# Substitutions in a minibinder against a DUF4872 protein

The target is a bacterial DUF4872 domain-containing protein.

Target sequence: MRQACIKGMKNSCGLMLRIPLPIFGVRGMRFLAKKIIKSEDKLGFQEACRNLAGTVRWVEETGTGGAGFRYMYAAFMQEASELFGSEDLARLSHDMTTIGDTWREFSVMSARIIKQRNKTEATFANAGGLILKCADLEEAFFKNLQKAVKKLKA

Starting binder sequence: SKYSEKIQKYLELFYYFGKAMNNGGKLKKEELSRAAELLYEISKERPELKEDIKEVLRVFIKKNSPEDAEAAREVLKKLE

The two are predicted to dock like this:
Amino acid sequence: MRQACIKGMKNSCGLMLRIPLPIFGVRGMRFLAKKIIKSEDKLGFQEACRNLAGTVRWVEETGTGGAGFRYMYAAFMQEASELFGSEDLARLSHDMTTIGDTWREFSVMSARIIKQRNKTEATFANAGGLILKCADLEEAFFKNLQKAVKKLKA
Amino acid sequence: SKYSEKIQKYLELFYYFGKAMNNGGKLKKEELSRAAELLYEISKERPELKEDIKEVLRVFIKKNSPEDAEAAREVLKKLE
């Protein structure tokens, strides 16, 4: 059990930090953010909204797993912190919850952009900025998880 | 042991999430049925995840055939 838990966390680190697929992993998040930020200027408002709606659907339904996945991963990490007696894993569990909240904020902002509500704050630039924030938080998270996992004994 | 069972549920569930992610949200019927069972058990252990788990089940139902998603629909009904 302890080795399987260590292996699972190592696989998550490898997936998020090394996979260069679009919309998958940290590199994919930054690519996606760049596209969102430029989308209104390149495509006009209506087409950019259509693309944003498709992006939200992809993120939540087929891509990175969105906020819900992060909350379930945080729960897993809380259980793992108890198994290993690791305060590092407990702290990282709380960090993952924050990442989940940031993804939920992206979904909320995207809905406001599409429905043309709160136009001063609900902008394509700010929506892309939230994904850049997710990418930075997730990169730091998985680097720290990788370090914490190296300290664990099976 | 109870630690072994709890951790194993999450590890197995994340394995299915990874497979679905690489396959357009689709799983084999038996894998989807098992994922739905795991989601149900986790929702009982962690009530704060209930609404997020219901949303995952809705996505599985949307992305898979009605036959393959039968167990996911049954679990969603139990949580409603």

All structures and binding outcomes here are computed predictions, and none is measured in an assay.

## Design 1: p.Leu13Ala

The substitution p.Leu13Ala shortens a leucine in binder helix 1 that only grazes target Met72. Versus the parent sequence, the variant is predicted to be the weaker binder, so Leu13 stays. Ala13 makes no lasting target contact. The contacts explain little here, and leucine may instead support the binder's own fold.

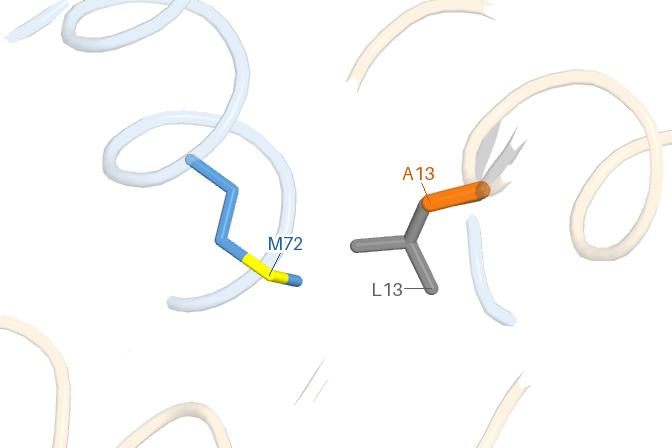
Close-up of p.Leu13Ala, with the old side chain gray, the new one orange and target Met72 blue. Throughout, dashed lines are the polar contacts of just the one model drawn; the discussion ignores those that don't recur across predictions.

## Design 2: p.Lys6Arg and p.Ile7Val

In helix 1, p.Lys6Arg replaces a lysine that scarcely reaches target Glu79, and p.Ile7Val trims an isoleucine resting against target Met1, Cys5, Glu79 and Leu83. The variant is expected to bind more avidly than the parent sequence, and both substitutions are carried forward.

Arg6 lies against Glu79 and forms a salt bridge with it, while Val7 keeps the isoleucine's partners except Met1. Arginine's longer reach plausibly helps, but the two effects cannot be separated.

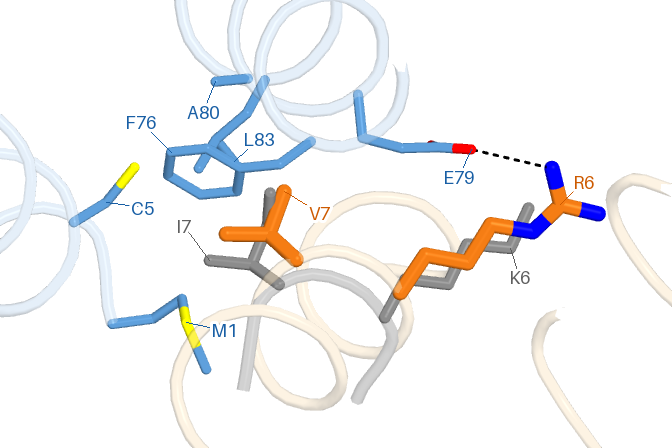
The p.Lys6Arg and p.Ile7Val substitutions with target Met1, Cys5, Phe76, Glu79, Ala80 and Leu83.

## Design 3: p.Leu13Val and p.Asn22Lys

Both p.Leu13Val and p.Asn22Lys alter helix 1 residues with no persistent target contact. Engineered into the parent sequence, the pair loosens predicted binding and is dropped. Neither new residue engages the target, although binder Ser4 gains contact with target Met1. The contacts do not account for the decline.

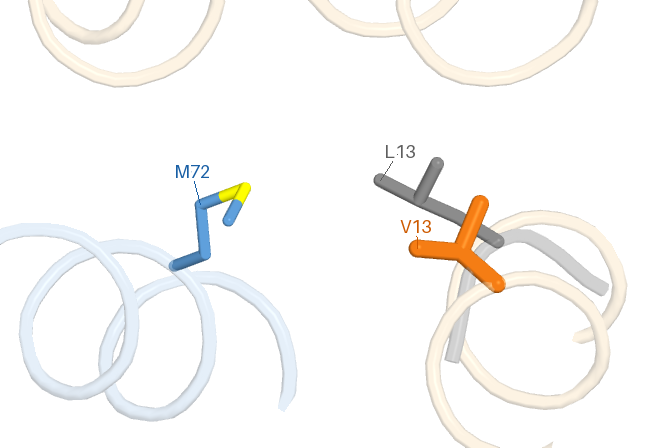
The p.Leu13Val substitution with target Met72.

## Design 4: p.Val7Tyr

Binder Val7 nestles against target Cys5, Glu79 and Leu83, and p.Val7Tyr puts an aromatic ring there. The substitution is predicted to impair binding severely, so valine stays. The complex has no reliable modelled arrangement, which suggests that tyrosine is too bulky for a site that accepts valine and isoleucine.

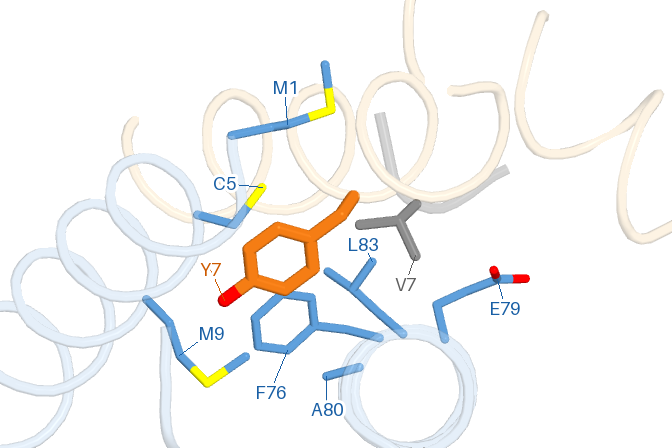
The p.Val7Tyr substitution among target residues including Cys5, Phe76, Glu79 and Leu83.

## Design 5: p.Arg6Met

With p.Arg6Met, the binder gives up a positive charge that pairs with target Glu79. In the prediction, this form grips the target far less tightly, and Arg6 is retained.

Met6 finds no stable partner and the binder shifts. Binder Phe14 leaves target Met72, binder Met21 leaves target Thr64, and binder Arg46 loses its own salt bridge to Glu79. Arg6 therefore seems to help position the whole binder.

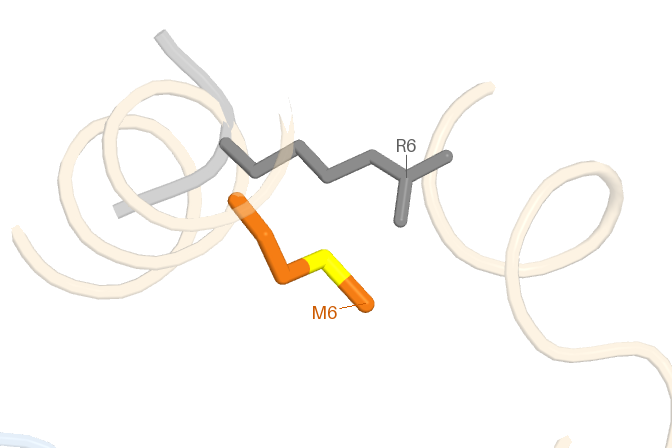
The p.Arg6Met substitution, with the parent binder overlaid on the variant's pose.

## Design 6: p.Asn22Lys

Here p.Asn22Lys appears alone, replacing a helix 1 asparagine that has no regular target partner. With this variant, the binder is predicted to bind more tightly, and it becomes the parent sequence.

Lys22 also lacks a target partner, and binder Met21 loses contact with target Thr64, so the contacts leave the gain unexplained. Lysine may suit the helix better than asparagine. The comparison implicates p.Leu13Val in the decline of design 3.

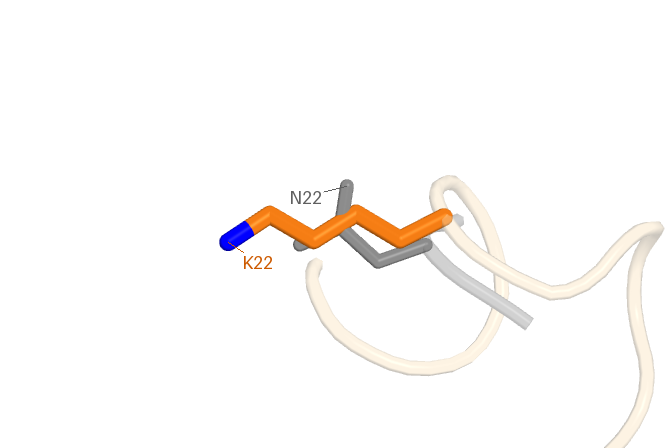
Close-up of p.Asn22Lys, with no target residue near enough to be drawn.

## Design 7: p.Gln8Lys

The substitution p.Gln8Lys adds a charge in helix 1, where binder Gln8 touches target Met1. Versus the parent sequence, the variant is modelled as the weaker binder and is set aside. Lys8 still touches Met1, so the contacts offer no clear reason.

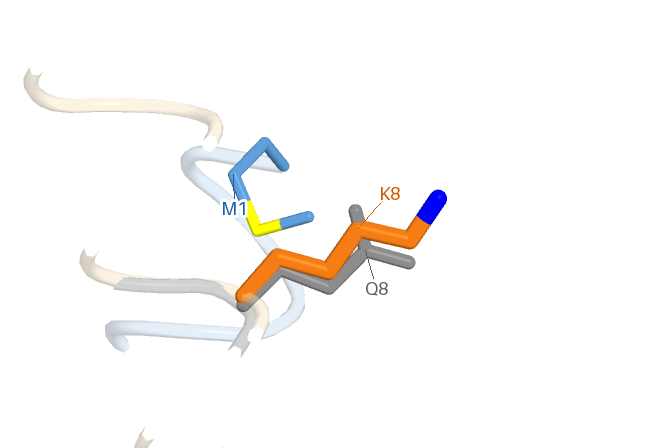
The p.Gln8Lys substitution with target Met1.

## Design 8: p.Tyr10Gln and p.Leu49Phe

In helix 1, p.Tyr10Gln removes a ring lying on target Ala75 and Phe76. In helix 3, p.Leu49Phe enlarges a leucine that meets target Tyr71 and Met72. The variant is expected to bind far less avidly than the parent sequence, and neither substitution is kept.

The binder cannot be placed with confidence. Lost aromatic packing, crowding at position 49 or both could be responsible.

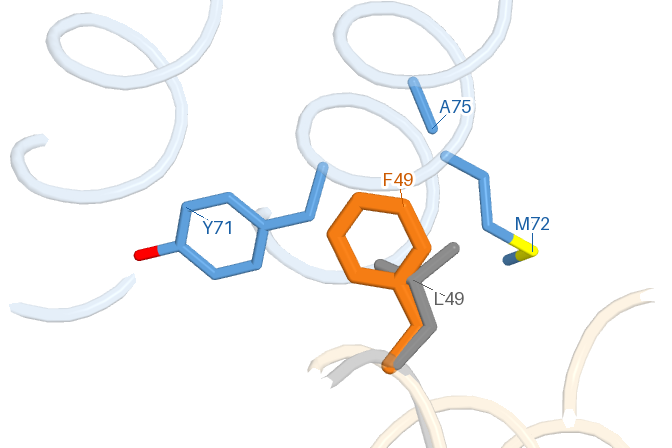
The p.Leu49Phe substitution overlaid on the parent's pose, with target Tyr71, Met72 and Ala75.

## Design 9: p.Arg46Leu and p.Leu49Met

Binder Arg46, in a loop, touches target Ala75, hydrogen-bonds to Gln78 and forms a salt bridge with Glu79. Here p.Arg46Leu makes it nonpolar, while p.Leu49Met replaces the leucine against target Tyr71 and Met72. Engineered into the parent sequence, the pair greatly loosens computed binding and is discarded.

No dependable arrangement emerges. Leucine cannot reproduce arginine's polar bonds, and flexible methionine may fit less snugly, but neither substitution is isolated.

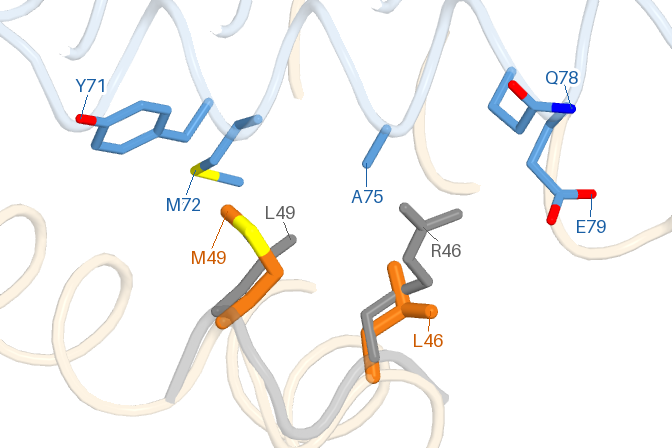
The p.Arg46Leu and p.Leu49Met substitutions with target Tyr71, Met72, Ala75, Gln78 and Glu79.

## Design 10: p.Val7Ser

The substitution p.Val7Ser introduces a small polar residue where binder Val7 now contacts target Cys5, Glu79, Ala80 and Leu83. It is predicted to impair binding sharply, so Val7 remains. The binder's placement becomes uncertain. Serine probably underfills this largely nonpolar site, and together with design 4 this points to a need for a compact hydrophobic side chain.

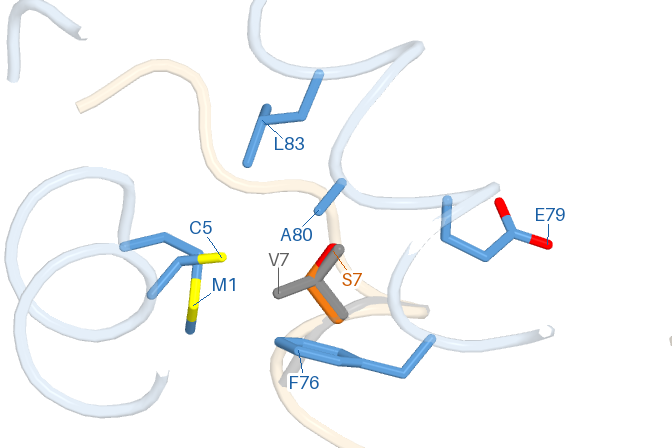
The p.Val7Ser substitution overlaid on the parent's pose, with target residues including Cys5, Glu79, Ala80 and Leu83.

## Design 11: p.Leu49Ile

Binder Leu49 sits against target Tyr71 and Met72, and p.Leu49Ile moves its branch point toward the backbone. This form is modelled to grip the target much less tightly and is not kept.

Ile49 retains Met72 but loses Tyr71. Binder Tyr10, Arg46 and Val56 gain packing against target Glu79, Gln78 and Met72, respectively, while binder Phe14 loses Met72. Since isoleucine matches leucine in size, shape appears to matter, and added contacts elsewhere need not compensate.

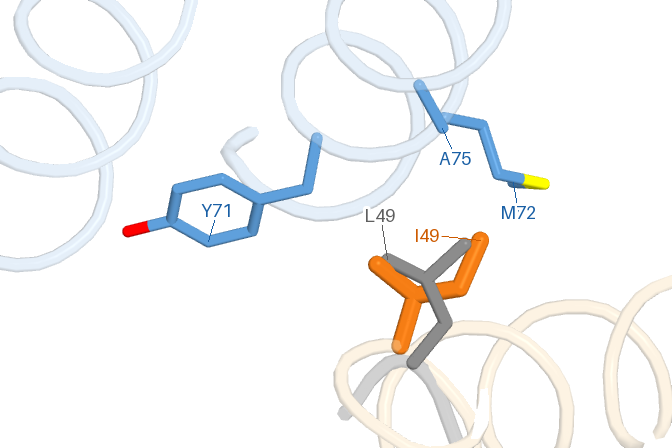
The p.Leu49Ile substitution with target Tyr71, Met72 and Ala75.

## Design 12: p.Leu49Phe

On its own, p.Leu49Phe places a ring where binder Leu49 meets target Tyr71 and Met72. With this variant, the binder is predicted to bind far more loosely, so leucine stays. No trustworthy placement results, possibly because the ring does not fit leucine's space. This substitution could suffice to explain design 8, leaving the effect of p.Tyr10Gln unknown.

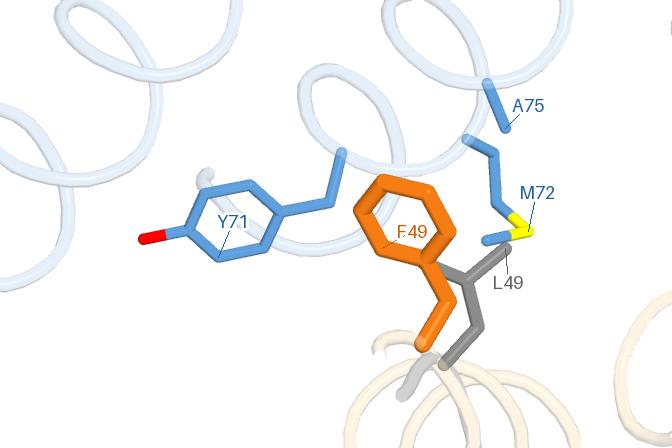
The p.Leu49Phe substitution with target Tyr71, Met72 and Ala75.

## Design 13: p.Tyr3Thr

Near the start of helix 1, p.Tyr3Thr shrinks a tyrosine lying against target Glu82 and Leu83. Versus the parent sequence, the variant is predicted to be the stronger binder and is carried forward.

Thr3 keeps both partners, and binder Met21 regains target Thr64. The ring seems dispensable, and a smaller residue may let the helix settle better along its length.

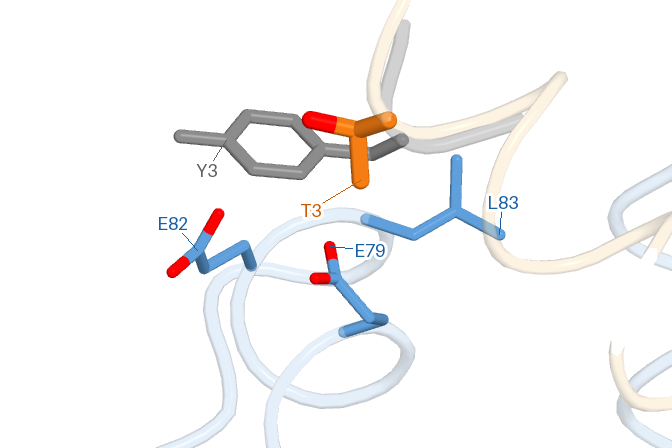
The p.Tyr3Thr substitution with target Glu79, Glu82 and Leu83.

## Design 14: p.Leu49Thr

The substitution p.Leu49Thr puts a shorter, polar residue in place of the leucine contacting target Tyr71 and Met72. The variant is expected to bind far less avidly than the parent sequence and is dropped.

Thr49 holds neither partner. Binder Asp52 gains contact with Tyr71, and binder Lys62 no longer sits near the like-charged target Arg57, but apparently neither change makes up for leucine's lost fit.

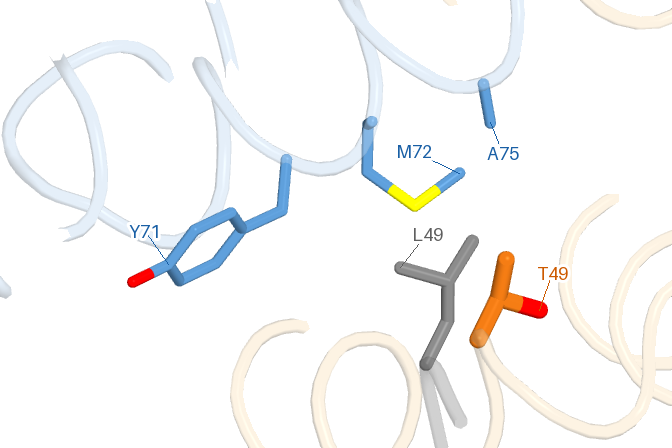
The p.Leu49Thr substitution with target Tyr71, Met72 and Ala75.

## Design 15: p.Gln8Lys and p.Leu11Gly

In helix 1, p.Gln8Lys changes the glutamine beside target Met1, and p.Leu11Gly removes a side chain resting on target Ala4, Cys5 and Phe76. Engineered into the parent sequence, the pair greatly loosens predicted binding, and neither is kept.

Lys8 retains Met1, but Gly11 only brushes Phe76. Binder Tyr10 gains target Glu79, and binder Lys62 is no longer near target Arg57. Glycine probably leaves a cavity and destabilizes the helix, although p.Gln8Lys, unfavorable in design 7, may contribute.

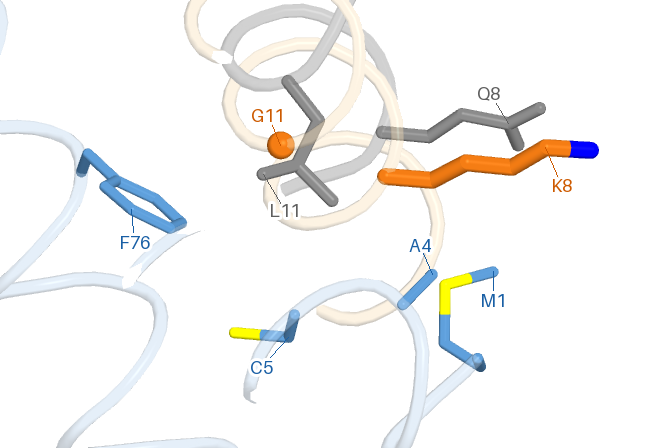
The p.Gln8Lys and p.Leu11Gly substitutions with target Met1, Ala4, Cys5 and Phe76.

## Design 16: p.Tyr10His and p.Val59Phe

In helix 1, p.Tyr10His alters the ring against target Ala75 and Phe76, while in helix 3, p.Val59Phe enlarges a valine touching target Glu61. Together they are predicted to impair binding heavily, and the parent sequence stands.

His10 keeps tyrosine's partners, whereas Phe59 trades Glu61 for target Thr62 and Phe69. Binder Ile42 and Ile53 gain target Met72, and binder Asp52 gains target Tyr71. Binder Phe14, Arg46 and Leu49 lose target Phe69, Ala75 and Tyr71, respectively. This repacking may displace better contacts, but neither substitution can be singled out.

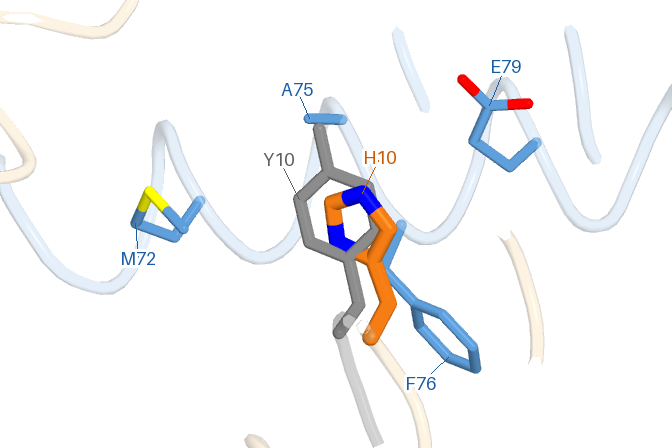
The p.Tyr10His substitution with target Met72, Ala75, Phe76 and Glu79.

## What the target wants from a binder

The best overall is design 13, which carries p.Tyr3Thr, p.Lys6Arg, p.Ile7Val and p.Asn22Lys. Its predicted binding is far better than that of the starting binder, and its interface is confidently modelled.

Final binder sequence: SKTSERVQKYLELFYYFGKAMKNGGKLKKEELSRAAELLYEISKERPELKEDIKEVLRVFIKKNSPEDAEAAREVLKKLE

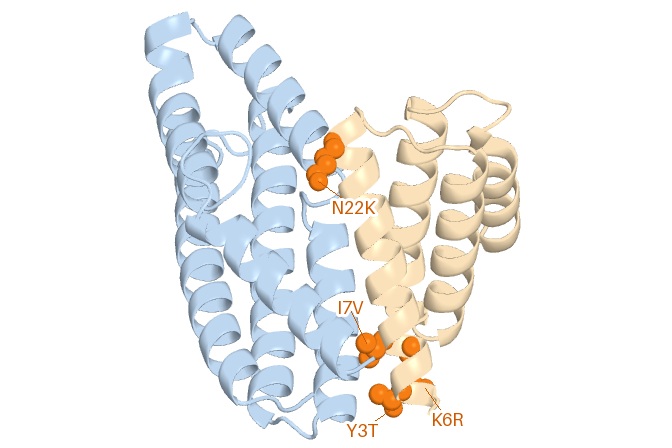
The whole final complex, with the target pale blue, the binder pale orange and side chains that differ from the start as orange spheres.

The predictions favor a closely fitted hydrophobic core. Binder position 7 suits a compact nonpolar residue such as valine against target Cys5 and Leu83, rather than tyrosine or serine. Position 49 calls for leucine against target Tyr71 and Met72, with isoleucine, phenylalanine and threonine all strongly disfavored. Binder Tyr10, Leu11, Phe14 and Phe17 cover the target surface around Phe69, Met72 and Phe76, although none is tested alone.

Around this core, the predictions favor complementary charges, most clearly binder Arg6 facing target Glu79 and Glu82. The final model also pairs binder Arg46 with target Glu79, binder Asp52 with target Arg104, and binder Lys62 and Lys63 with target Glu61.

Elsewhere on the binder, they prefer threonine at position 3, glutamine at 8, leucine at 13 and lysine at 22, even though the last two make little or no target contact. They argue against replacing Arg6 with a neutral residue such as methionine, and against overfilling, hollowing out or reshaping the hydrophobic core.